Scientist: The target is a LysM peptidoglycan-binding domain-containing protein from Bacteroidia: MNSVVVKKGETLLQISKKYGCSIEDLKNWNNLKGNNIKINQRLVVSRSNSSKDTTTVQEKSTKGKLKYYTVKEGDTLWEIAQQFDGVTVEDIKRLNNLKNNKIQKGQRLKIQVIN

The starting minibinder is: SNEALFDEIFVLFMEADDFDQVLKDVRYERPTPELIREFIRFLKRMARRNPKHKKKIDKIIKAVEKLLKEVLQ

This is the structural model for those sequences.
Amino acid sequence: MNSVVVKKGETLLQISKKYGCSIEDLKNWNNLKGNNIKINQRLVVSRSNSSKDTTTVQEKSTKGKLKYYTVKEGDTLWEIAQQFDGVTVEDIKRLNNLKNNKIQKGQRLKIQVIN
Amino acid sequence: SNEALFDEIFVLFMEADDFDQVLKDVRYERPTPELIREFIRFLKRMARRNPKHKKKIDKIIKAVEKLLKEVLQ
Repeated sequence: MNSVVVKKGETLLQISKKYGCSIEDLKNWNNLKGNNIKINQRLVVSRSNSSKDTTTVQEKSTKGKLKYYTVKEGDTLWEIAQQFDGVTVEDIKRLNNLKNNKIQKGQRLKIQVIN
Repeated sequence: SNEALFDEIFVLFMEADDFDQVLKDVRYERPTPELIREFIRFLKRMARRNPKHKKKIDKIIKAVEKLLKEVLQ
């Protein structure tokens, strides 16, 4: 289990970037209700592979449809997720092995849509 | 380009029940006025491209504009 002690001035955003995880992951691992963290608070930050295969998408075939989306100029991941019911930005990032929200025009993204 | 960062922060605002907490996190990063202005331009573009969410995005813009005023003093 990897953890860090929150330093003065640190935020979830800074910690997420420093340790290569998402803010959502930090919140889930630490049972945070919002973005509040305190100085000297210990946060679980897990190594990228310490997710224990929770990120190894089982491809538990949920009978969902696999769709492909080609990124258009000016798109953001948020906008792309809005086009598919029940799909979050984090779902897209996980399925496509994206570490951040960076995308480029022409990039093909896998989207898993559940009926 | 800061689009990836701005999209990450935008997702936080759109998922948040409380903008004040997201603003607290953003304020703690000590962004420059120029970076904040760039984010506001991003938000305005998002509002134009996504009219169904314009009301909420406009509220975010107002909150971030208040942050910009705070940073400029």

Colleague: All structures and binding changes here are computed predictions, not measurements.

Scientist: Assess whether D7E/F10Y/D25A damages binding to the target.

Colleague: It does; predicted binding suffers greatly. In the starting design, binder Asp7 hydrogen-bonds to the target's Asn101 and Leu77 backbone, while Phe10 meets target Trp78 and Asp25 meets target Thr11. This candidate has no reliable placement, and no single substitution can be blamed. The start remains the incumbent, our best design so far.

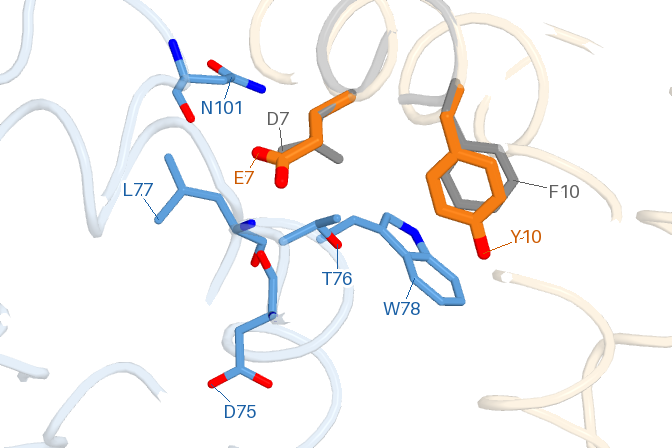
D7E/F10Y near target Leu77, Trp78 and Asn101, with old side chains gray, new ones orange and target residues blue. Each close-up shows one of several predicted models, with close polar atoms joined by dashes; the text goes by what most predictions agree on, which may be fewer bonds.

Scientist: Can you tell me if Y28E makes this a weaker binder?

Colleague: Not weaker; it is predicted to be stronger, and becomes the incumbent. Binder Tyr28, on helix 2, rests against target Gly9 and hydrogen-bonds to its backbone, whereas Glu28 finds no lasting partner. The contacts don't explain the gain.

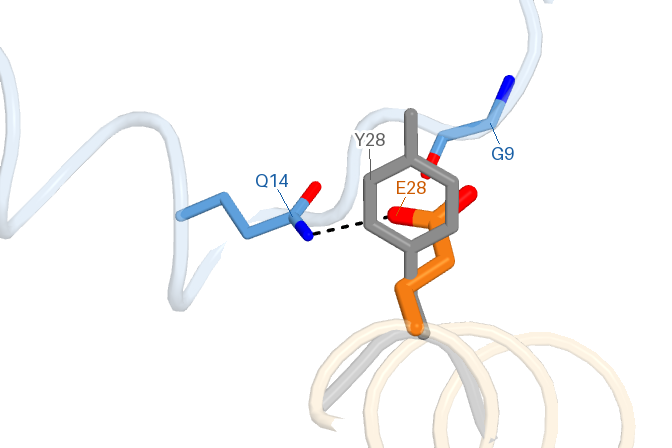
Y28E with target Gly9 and Gln14.

Scientist: Is the E8R/N50L candidate a weaker or stronger partner?

Colleague: Far weaker, the prediction suggests, so the incumbent stays. Binder Glu8 hydrogen-bonds to the backbone of target Asn101, and the binder's loop residue Asn50 to target Glu79. Arginine reverses a charge and leucine's side chain cannot hydrogen-bond; either might explain why no dependable complex emerges.

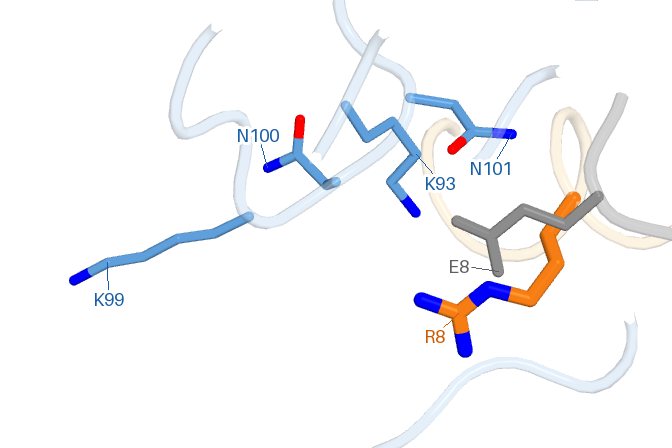
E8R with target Lys93, Lys99, Asn100 and Asn101.

Scientist: Would E3I/Q21N bind better or worse than the incumbent?

Colleague: Better, as modelled, and both substitutions carry forward. Binder Glu3 has no regular partner, while Ile3 grazes target Thr76. Binder Gln21 only brushes target Asn36, but the shorter Asn21 lies against target Asn35 and hydrogen-bonds to its backbone. That bond may help, though the two effects can't be separated.

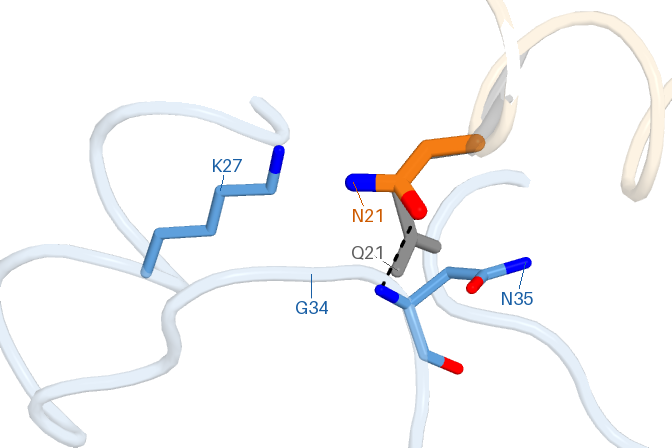
Q21N with target Gly34 and Asn35.

Scientist: True or false: E8F/F42I/N50L would cost the binder some binding.

Colleague: True; much of the predicted binding is lost, and the candidate is dropped. It removes the hydrogen-bonding groups of binder Glu8 and Asn50, along with the helix 3 ring, Phe42, that leans on target Thr76. Its placement is too uncertain to show what the hydrophobic replacements do.

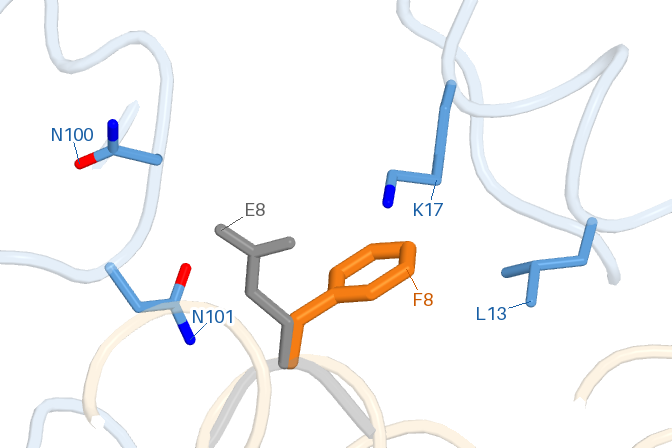
E8F with target Lys17, Asn100 and Asn101.

Scientist: Evaluate A4G/E29Y/R30V against the incumbent.

Colleague: It is predicted to outperform the incumbent, and replaces it. Binder Glu29 only skims target Gln14, whereas Tyr29 lies across the target's Leu13, Gln14 and Lys17, whose carbon chains plausibly suit a ring. Binder Gly4 touches target Asn101 and Lys102 less than alanine does, and position 30 has no persistent contact either way. Elsewhere, binder Glu8 trades its backbone hydrogen bond for a salt bridge with target Lys17, and binder Leu12 and Glu15 both reach target Asn35. The credit belongs to the set.

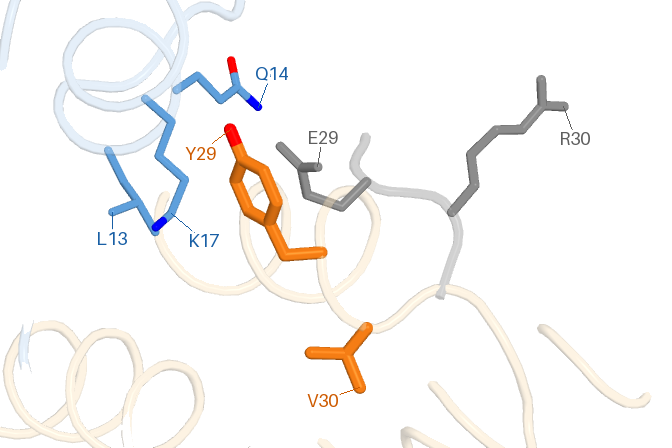
E29Y/R30V with target Leu13, Gln14 and Lys17.

Scientist: Assess whether D7N/E8I/F10W damages binding.

Colleague: It does, severely, in the prediction, and the incumbent stands. Helix 1 loses two acids: Asp7, which now hydrogen-bonds to the backbone of both target Leu77 and Trp78, and Glu8, the partner of target Lys17. The binder's ring beside target Trp78 also grows. Without a trustworthy complex, the cause stays open.

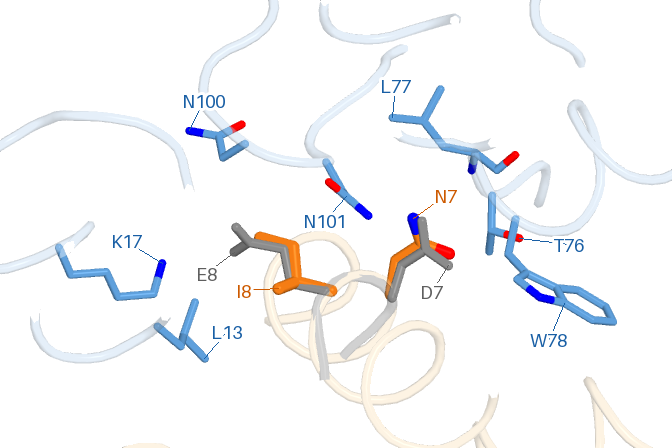
D7N/E8I with target Lys17, Leu77, Trp78 and Asn101.

Scientist: I wonder whether L5Q/D7N/E28N makes a weaker binder.

Colleague: Yes, a far weaker one is predicted, so it is set aside. Binder Gln5 turns leucine's faint contact with target Lys17 into a hydrogen bond, and position 28 still just grazes target Gln14. But binder Asn7 loses aspartate's hydrogen bonds to target Leu77, Trp78 and Asn101. Backbone NH groups may prefer a charged acceptor here, although D7N never appears alone.

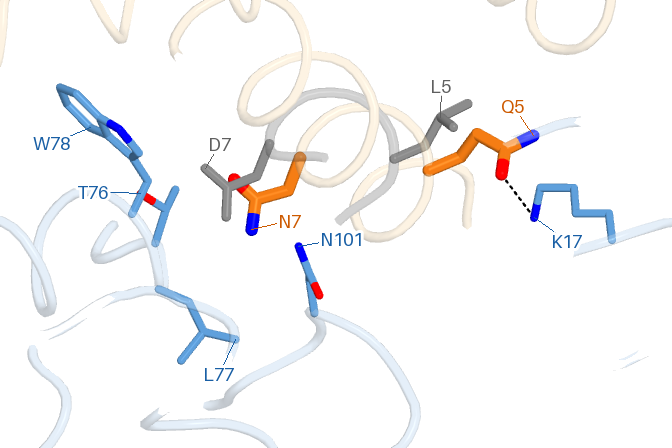
L5Q/D7N with target Lys17, Leu77, Trp78 and Asn101.

Scientist: Is Y29E/I36L a weaker or stronger partner?

Colleague: Weaker, by the prediction, and it isn't kept. Binder Glu29 forms a salt bridge with target Lys17 but gives up tyrosine's contacts with target Leu13 and Gln14. Binder Glu8 loses its own bridge to that lysine, so the new pair may merely displace an existing one. Binder position 36 has no stable target contact before or after.

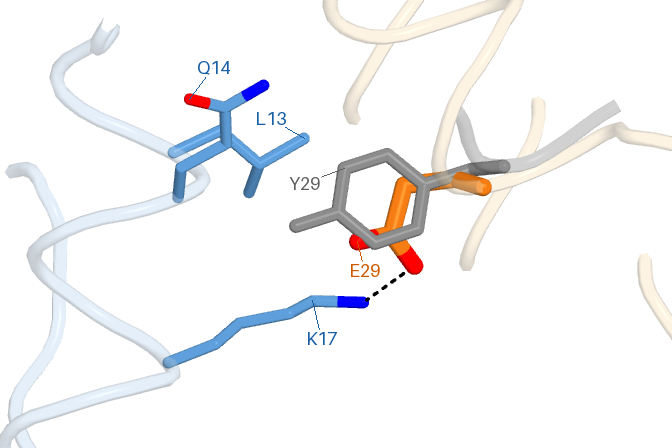
Y29E with target Leu13, Gln14 and Lys17.

Scientist: Would F10Y/Y29K bind better or worse than the incumbent?

Colleague: Much worse, as computed, so the incumbent holds. Binder Tyr10 keeps the ring contact with target Trp78, but Lys29 retains none of Tyr29's packing. The binder shifts, its Glu8 leaving target Lys17 and its Leu12 leaving target Leu13 and Ile23. A positive charge may be unwelcome near that lysine, though the added hydroxyl could also matter.

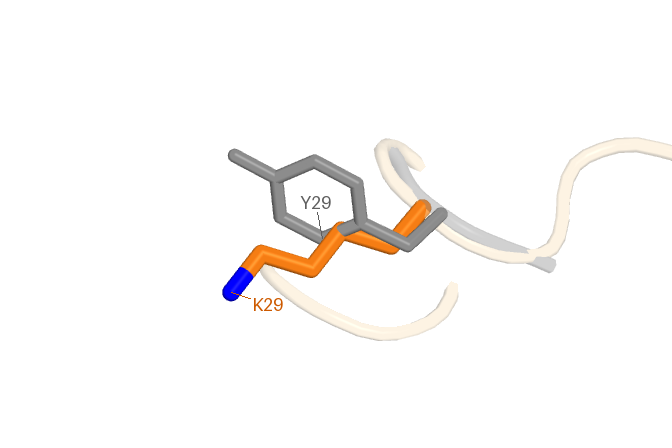
Y29K, with no target residue near enough to draw.

Scientist: True or false: L12F would cost some binding.

Colleague: True; predicted binding falls, and leucine stays. On helix 1, Leu12 nestles against target Leu13, Ile23 and Asn35. Phenylalanine meets the same residues, but binder Glu8 loses its salt bridge and binder Lys24 parts from target Thr11. The bulkier ring seems to disturb the surrounding fit.

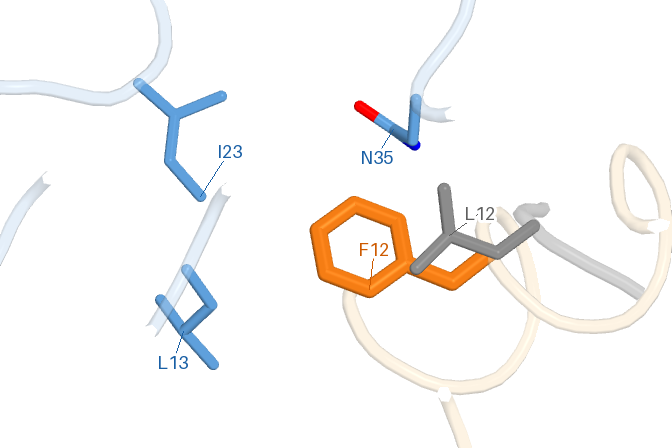
L12F with target Leu13, Ile23 and Asn35.

Scientist: Evaluate how L12V/D25P compares with the incumbent.

Colleague: It is expected to underperform, and isn't adopted. The shorter Val12 hardly reaches leucine's three target partners. Binder Asp25 hydrogen-bonds to target Thr11 and touches target Leu13; Pro25 keeps only packing against the threonine and may strain helix 2. Either substitution could be responsible.

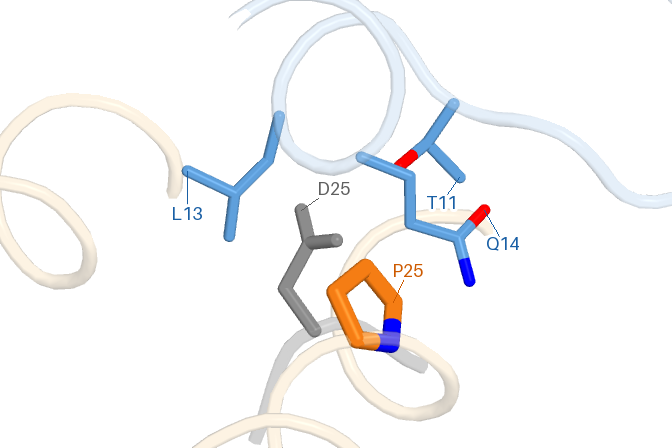
D25P with target Thr11, Leu13 and Gln14.

Scientist: Assess whether E8K/E28I damages binding.

Colleague: It does; modelled binding drops sharply, leaving the incumbent in place. Binder Lys8 rests on target Leu13, without glutamate's bridge to target Lys17 or its contacts with target Asn100 and Asn101. Binder Ile28 meets target Gln14 more fully than Glu28, but binder Leu12 loses target Ile23 and Asn35. Charge reversal among target lysines is a plausible cause, though not an isolated one.

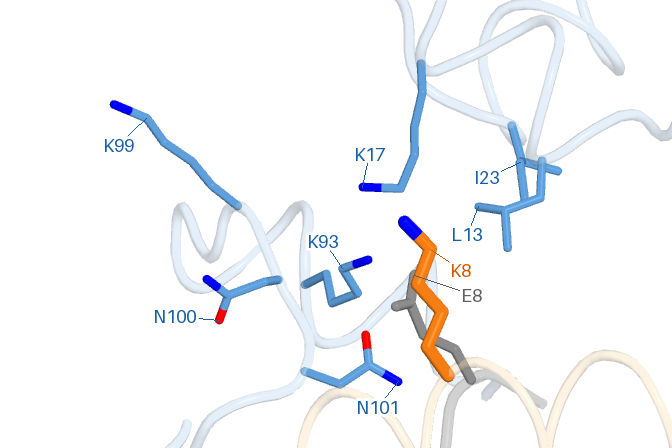
E8K with target Leu13, Lys17, Asn100 and Asn101.

Scientist: Might you tell me if L12W weakens the binder?

Colleague: Yes, it is predicted to be weaker, so Leu12 remains. Tryptophan still meets target Leu13 and Ile23, but not Asn35. Binder Glu15 loses its hydrogen bond to that asparagine, and binder Tyr29 comes away from target Gln14 and Lys17. As with phenylalanine, extra bulk apparently costs neighboring contacts.

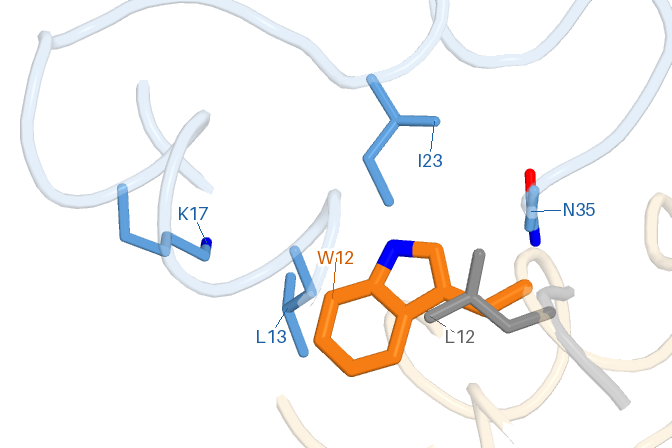
L12W with target Leu13, Lys17, Ile23 and Asn35.

Scientist: Is the E15K/E28N candidate a weaker or stronger partner?

Colleague: Far weaker in the prediction, and it is discarded. Binder Lys15 exchanges glutamate's hydrogen bond to target Asn35 for a salt bridge with target Glu90, but sits close to target Lys27. Binder Asn28 gains a hydrogen bond to target Gln14, while binder Leu12 loses target Asn35. Repulsion and the lost contacts may outweigh the new bonds.

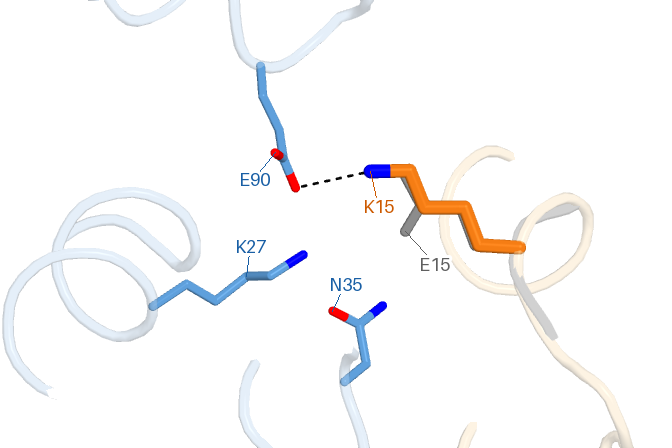
E15K with target Lys27, Asn35 and Glu90.

Scientist: Would L5W/M46K/N50R bind better or worse than the incumbent?

Colleague: Far worse, as modelled, so nothing carries forward. Binder Met46 and Asn50 both engage target Trp78 and Glu79, while Leu5 lightly touches target Lys17. Positive charges might seem to suit that glutamate, yet no credible placement results. Disrupted packing around the target's tryptophan is one possibility, and bulk at binder position 5 another.

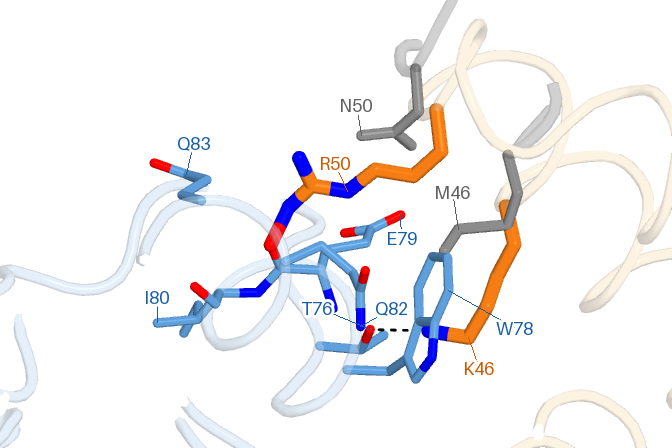
M46K/N50R with target Trp78, Glu79 and Gln82.

Scientist: Which design is best overall?

Colleague: The one carrying E3I/A4G/Q21N/Y28E/E29Y/R30V, which has a confidently modelled interface and is predicted to bind far better than the start: SNIGLFDEIFVLFMEADDFDNVLKDVREYVPTPELIREFIRFLKRMARRNPKHKKKIDKIIKAVEKLLKEVLQ

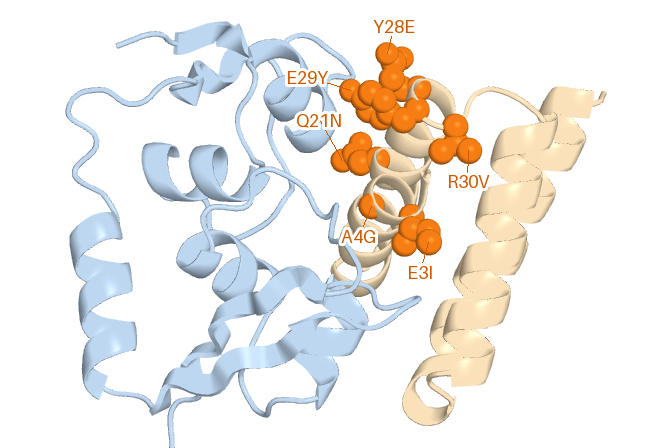
The final complex, with the target pale blue, the binder pale orange and side chains that differ from the start as orange spheres.

Scientist: What does this target want from a binder?

Colleague: The predictions favor covering two patches. At one, binder Phe10, Val11, Met14, Met46, Asn50 and His53 give target Trp78 a largely hydrophobic surround. Beside them, binder Asp7 accepts backbone hydrogen bonds, and binder Arg49 and Asn50 supply polar partners for target Glu79.

At the other, they favor a medium-sized hydrophobic side chain, binder Leu12, against target Leu13 and Ile23, and an aromatic one, Tyr29, across target Leu13, Gln14 and Lys17. The binder acids Glu8, Glu15 and Asp25 pair with target Lys17, Asn35 and Thr11, respectively. At binder position 28, glutamate is preferred to tyrosine, for reasons unclear.

They disfavor large rings at binder position 12. Candidates that replace Asp7, Glu8, Glu15, Asp25, Tyr29 or Asn50 in the binder also fare worse, though always with other substitutions present. In these predictions, a new salt bridge or hydrogen bond is no guarantee of a gain when established contacts are lost.